The target was Activator of Hsp90 ATPase homolog 1-like protein.

Target sequence: MLTSAHVDRPADVLTIEWSLPHAQSSAWRHLTDAETVHEWLGQPKTFDARVGGEIIVDHDDGYLCRSNVLSATHDDGPSHTSTAELSWEFPDDPPSRLSLRTFDTNDRAGNTGNNTASTLVLQHSGLGELIDSYLTGWLTHLTYFEASLSGAPLPPSQFWPLFATFEQLRAPADDGHLPRLQTDSLTKPSGLDH

Starting minibinder sequence: MNRELTKNERFKDDDGKEYVEREYILTMFDEDGDEYRLDIKAIREVKKPNIIELSIKITKPDGTTVKIDMKLDFTDDDDN

A model of the two together, with the target as the first chain:
Amino acid sequence: MLTSAHVDRPADVLTIEWSLPHAQSSAWRHLTDAETVHEWLGQPKTFDARVGGEIIVDHDDGYLCRSNVLSATHDDGPSHTSTAELSWEFPDDPPSRLSLRTFDTNDRAGNTGNNTASTLVLQHSGLGELIDSYLTGWLTHLTYFEASLSGAPLPPSQFWPLFATFEQLRAPADDGHLPRLQTDSLTKPSGLDH
Amino acid sequence: MNRELTKNERFKDDDGKEYVEREYILTMFDEDGDEYRLDIKAIREVKKPNIIELSIKITKPDGTTVKIDMKLDFTDDDDN
């Protein structure tokens, strides 16, 4: 299964399609579970995931993201689709809109009990100049999310090192100044598989 | 926390297209001292720097793995 990401700058929308080796119901439950949100997003101050509810998450030392749940639906049809739309606002950022949708990836010709894979579609609009940093942020958060969902959450304190690694991998030019996390790594580059 | 760049290479395929390949290893420890390892690999064509094929292999403390393969496309309207 292949995860993909795309930025549409004229429309001011980023889109991530994240393939999960988990049923839609498991993924959605985890997305909306206040007990585990600290494993992948941040520390919840308020977490009311119902329509009209407020979600406030501390991302780092009191840097709060405030969200209102604008809509939410659940469809028990063959794809088991769940959706939510939220406002999304950090103190220094423009207000933006987040859309989440999950569905089972099983085809309609397959076995009825074979719901072992799903897709999460994340769309974030209204970011303007912040769209690239938010994309990297979501790639990092969703990496943490899949690890958390699989029962082995990554250490939350390592978010920014992983974010920085994604930023370095996105850089189009190799300038020869490749940061390393420890001094021993600076003395011996390793490109060997053995 | 430990992050190490383990590959940063250019190569050409059979059609003469040039690529950059980068690899990182991140070693992380949770509060119980259990080790996680992330092997992160990225390849892009030099002439299409906004399209990146990326994989992450997470090795959990019990030795089992989670693999995430992605294609990132940052190509705007007409950047070329």

All structures and binding effects described here were computed rather than measured, so however reasonable they seem, they remain predictions.

The first design changed T to Y at position 6, in the binder's first strand, and predicted binding was unchanged. Threonine had only grazed target L192, whereas tyrosine rested on target L178 and L181. The pose shifted and hydrogen bonds to target Q168 and T3 disappeared, perhaps offsetting the new packing. The starting sequence remained the incumbent, the design on which further mutations were made.

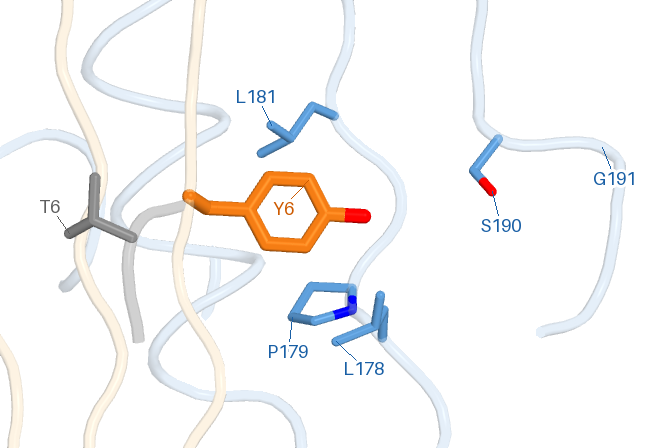
T to Y at position 6, with the old side chain gray, the new one orange and target residues, including L178 and L181, blue. Here and below, any dashes link polar atoms that lie close in one sampled model; only those that persist from model to model count as bonds in the text.

Mutating R to S at position 3, in the binder's N-terminal loop, gave a better predicted binder. Both residues hydrogen-bonded to target T165, but the pose moved. Binder R22, L26 and T75 gained contacts with target P172, P161 and H6, respectively, while some others were lost. The smaller side chain may have let the binder settle more comfortably. This design became the incumbent.

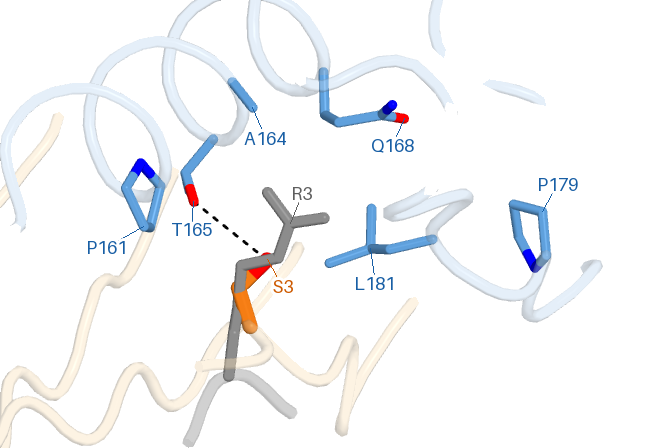
R to S at position 3, near target P161, T165 and Q168.

In the fourth strand, L to I at position 54 was favored by the calculation and carried forward. Either side chain lay against target F166 and L169, and binder R44 gained a hydrogen bond to the backbone of target R170. Isoleucine's branched shape suits β-strands, so it plausibly supported the sheet while preserving the hydrophobic contact.

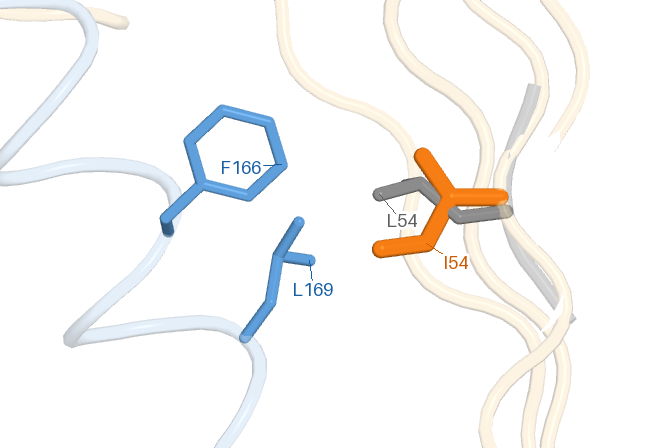
L to I at position 54, beside target F166 and L169.

Changing R to Y at position 44, in the third strand, left predicted affinity about the same. Arginine's hydrogen bonds to the target backbone at L169 and R170 gave way to one at A173, plus packing against target P172. The trade appeared even, and arginine stayed.

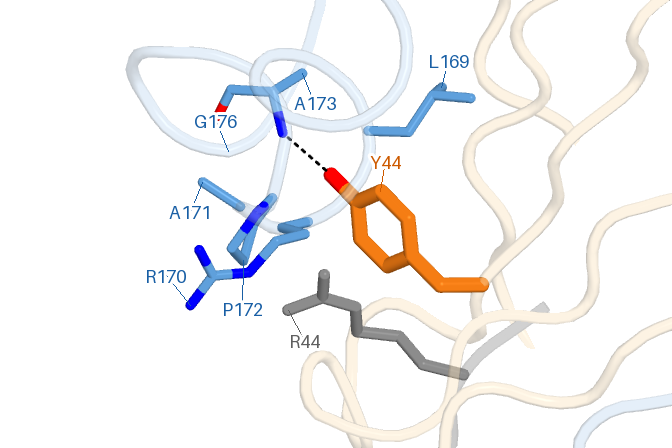
R to Y at position 44, along target residues L169 to A173.

The mutation of I to R at position 56, in the fourth strand, was predicted to destabilize the complex greatly and was discarded. Isoleucine had lightly touched target T143 and F166. Arginine hydrogen-bonded to T143, but binder S3 and R22 lost their bonds to target T165 and A171. Fitting a long, charged side chain into largely nonpolar surroundings probably cost more than the new bond returned.

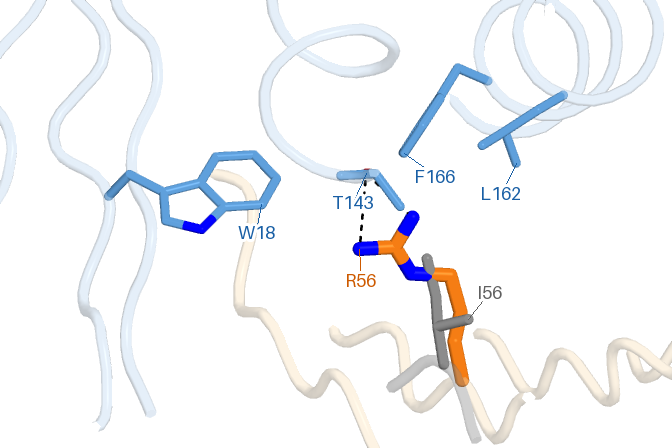
I to R at position 56, with target W18, T143, L162 and F166.

With D to P at position 73, in the fifth strand, predicted binding was reduced, so the incumbent stood. Aspartate had leaned on target H6, while proline only brushed target S4 and A5. This binder strand paired with a target strand, and proline, with its rigid ring and missing amide hydrogen, likely disturbed that arrangement.

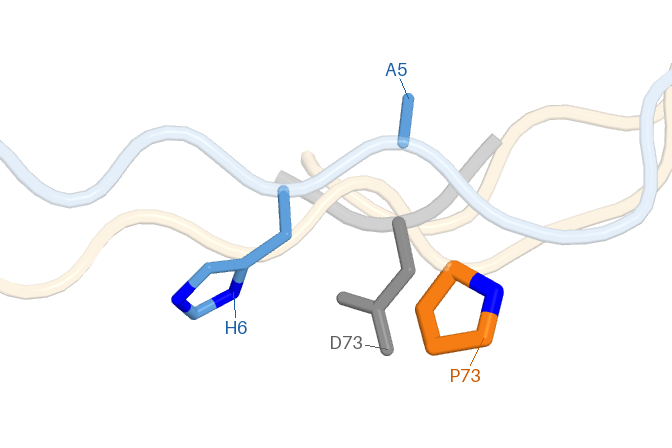
D to P at position 73, next to target A5 and H6.

The calculation was indifferent to N to S at position 2, in the N-terminal loop. Neither residue held a lasting contact with the target, and although binder R44 lost its bond to target R170, little came of it. The mutation was not kept.

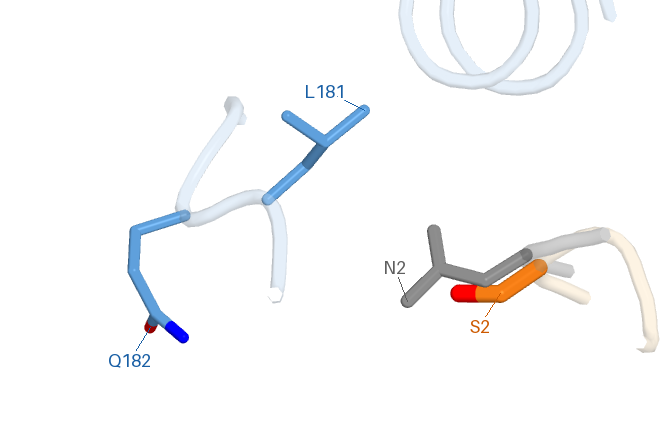
N to S at position 2, near target L181 and Q182.

At the end of the fifth strand, D to N at position 77 left predicted binding unchanged. Asparagine removed a negative charge close to target D8, but also gave up packing there and merely skimmed target V7. The two effects may have cancelled, and aspartate was retained.

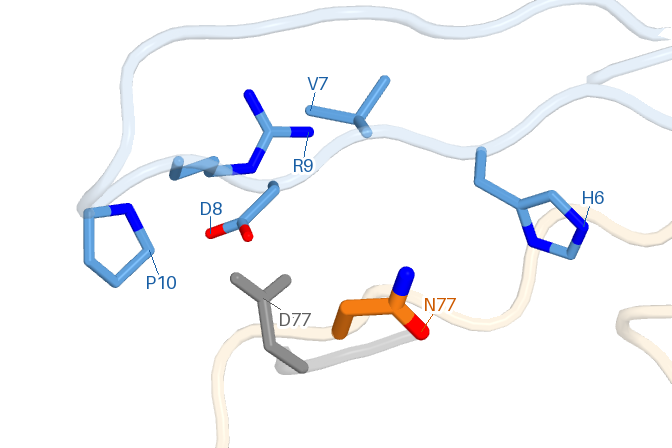
D to N at position 77, alongside target residues H6 to P10.

A design with K to L at position 57, in the fourth strand, was neither favored nor disfavored and was set aside. Neither side chain engaged the target steadily, so the added hydrophobic surface presumably had nothing to cover.

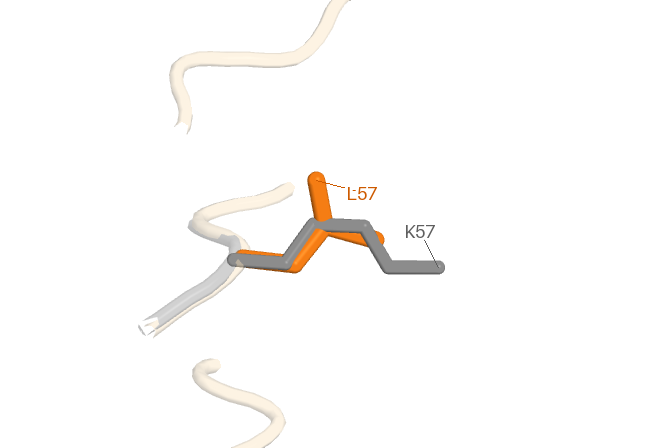
K to L at position 57, with no target residue close enough to draw.

Next came M to Q at position 70, in the fifth strand, and predicted affinity was higher. Methionine had contacted target T3, W18 and F166. Glutamine stayed against W18 and hydrogen-bonded to target E146 and the backbone of target S19, suggesting that its amide satisfied polar groups that methionine could not. Elsewhere, packing was gained at target A147 and R170 and lost at L135 and L139. This design took over as the incumbent.

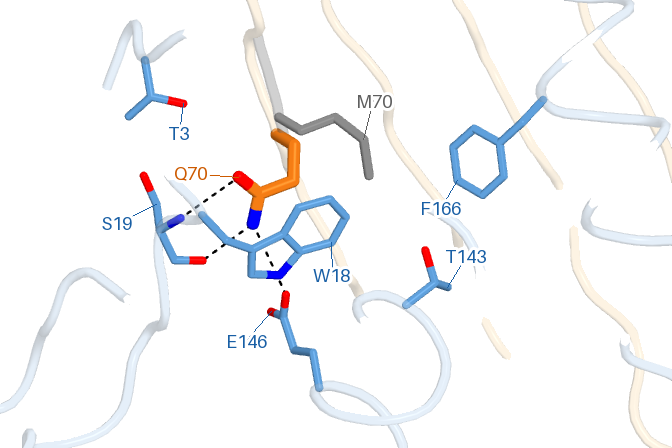
M to Q at position 70, among target T3, W18, S19, E146 and F166.

Changing D to S at position 77 made no appreciable difference to predicted binding and was not adopted. Serine shed the charge near target D8 while preserving hydrogen bonds to target H6 and the backbone of V7 and R9. Together with the asparagine result, this suggested that charge mattered little here.

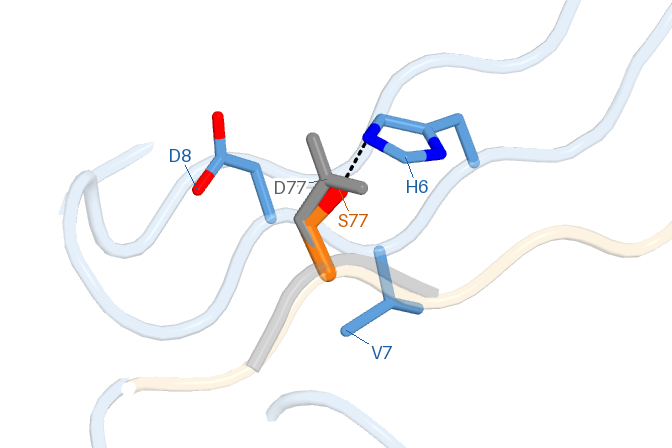
D to S at position 77, beside target H6, V7 and D8.

In the first strand, N to Q at position 8 produced an equivalent predicted binder. Asparagine had made glancing contact with the target loop from G176 to L178, and the longer glutamine found no steady partner. The incumbent remained.

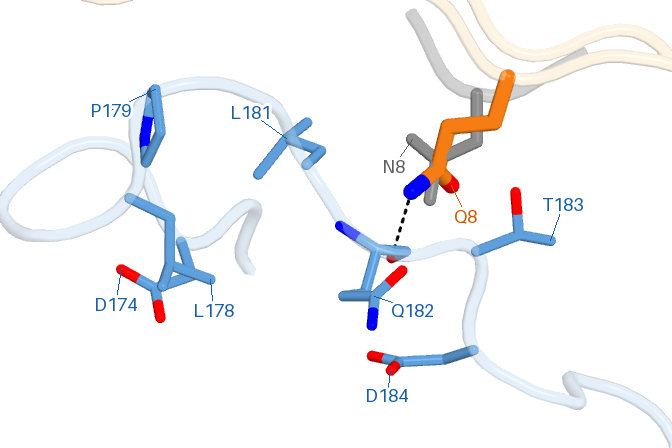
N to Q at position 8, near target D174, L178 and L181.

Predicted affinity held level after A to M at position 42, in the third strand. Both residues sat against target L169, so the extra bulk reached no new partner, and binder R44 lost its backbone bond to that same leucine. Alanine was kept.

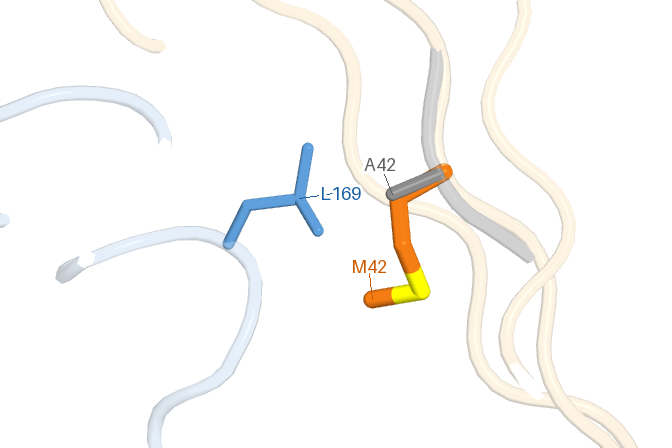
A to M at position 42, next to target L169.

The fifth-strand mutation T to I at position 75 was predicted neither to stabilize nor to destabilize the complex, and was dropped. Hydrogen bonding to target H6 became packing, while main-chain bonds to target A5 and V7 survived. Strand pairing seemed to matter more than side-chain polarity.

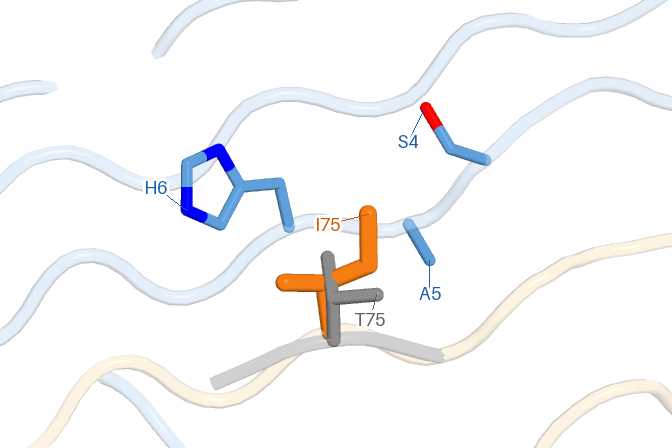
T to I at position 75, with target S4, A5 and H6.

Mutating I to A at position 40, in the third strand, gave a far poorer predicted binder. Isoleucine had rested on target T165, whereas alanine made no stable contact. Binder S3 also lost its hold on T165, and binder R22 its bond to the backbone of target L169. Isoleucine's bulk probably helped seat this target helix, and it was retained.

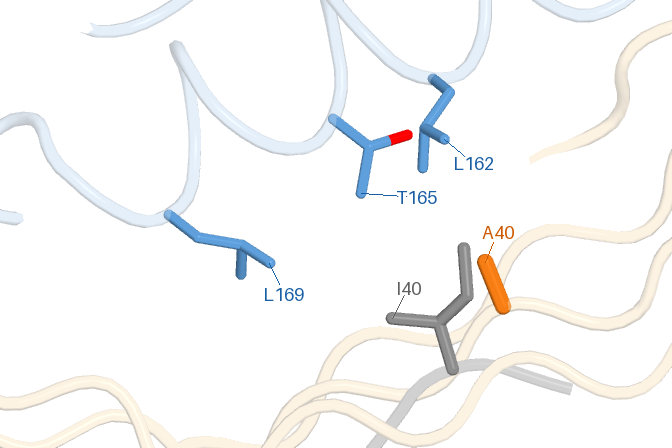
I to A at position 40, facing target L162, T165 and L169.

In the C-terminal loop, D to P at position 78 left predicted binding essentially unchanged and was not taken up. Faint contacts with target R9 and P10 vanished, as did a main-chain bond between binder T75 and target A5. Proline was perhaps easier to accommodate here than within the paired strand.

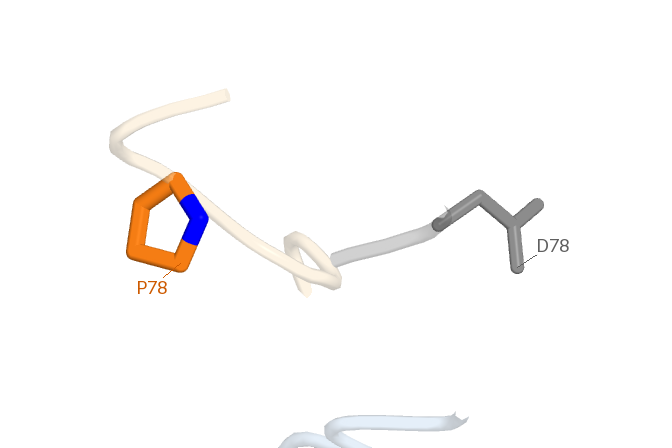
D to P at position 78, with the old binder laid onto the new pose and no target residue close enough to draw.

With N to M at position 2, predicted affinity was about the same. The loop residue exchanged contact with target T183 for packing along target R180, L181 and Q182, while binder I58 lost touch with target A147. As with serine, this position seemed to contribute little, and the incumbent stood.

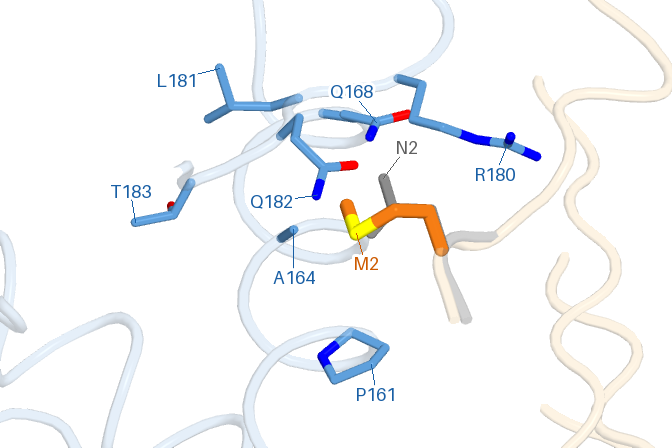
N to M at position 2, near target residues R180 to T183.

The best design overall combined R to S at position 3, L to I at position 54 and M to Q at position 70. It was a far better predicted binder than the start, with a confidently modelled interface.

Final sequence: MNSELTKNERFKDDDGKEYVEREYILTMFDEDGDEYRLDIKAIREVKKPNIIEISIKITKPDGTTVKIDQKLDFTDDDDN

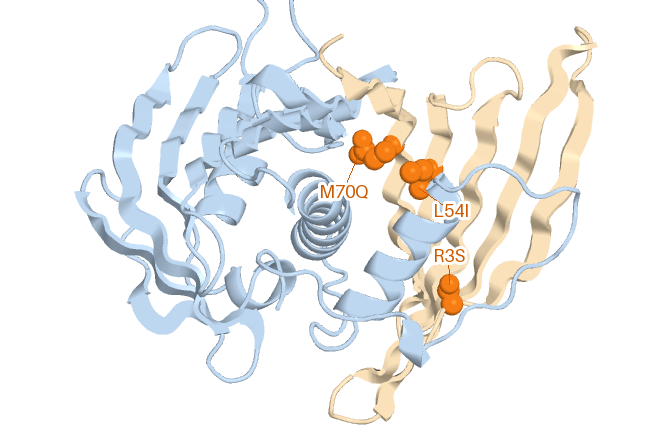
The whole final complex, with the target pale blue, the binder pale orange and the mutated side chains as orange spheres.

Against this target, the predictions favored a binder sheet that laid hydrophobic side chains, notably I40 and I54, against the helix bearing target T165, F166 and L169. Hydrogen bonds surrounded that patch, from a small serine at binder position 3 to target T165 and from binder R22 and R44 to the target backbone, although tyrosine served equally at 44. At binder position 70, the calculation preferred glutamine, which could both pack against target W18 and bond to target S19 and E146.

The favored designs also paired the binder's fifth strand with the target's N-terminal strand, where side-chain changes at binder positions 75 and 77 made little difference. The predictions argued against proline at binder position 73, shrinking position 40 to alanine and placing a long, charged side chain at 56, and they gave no reward for extra packing against the target's C-terminal stretch.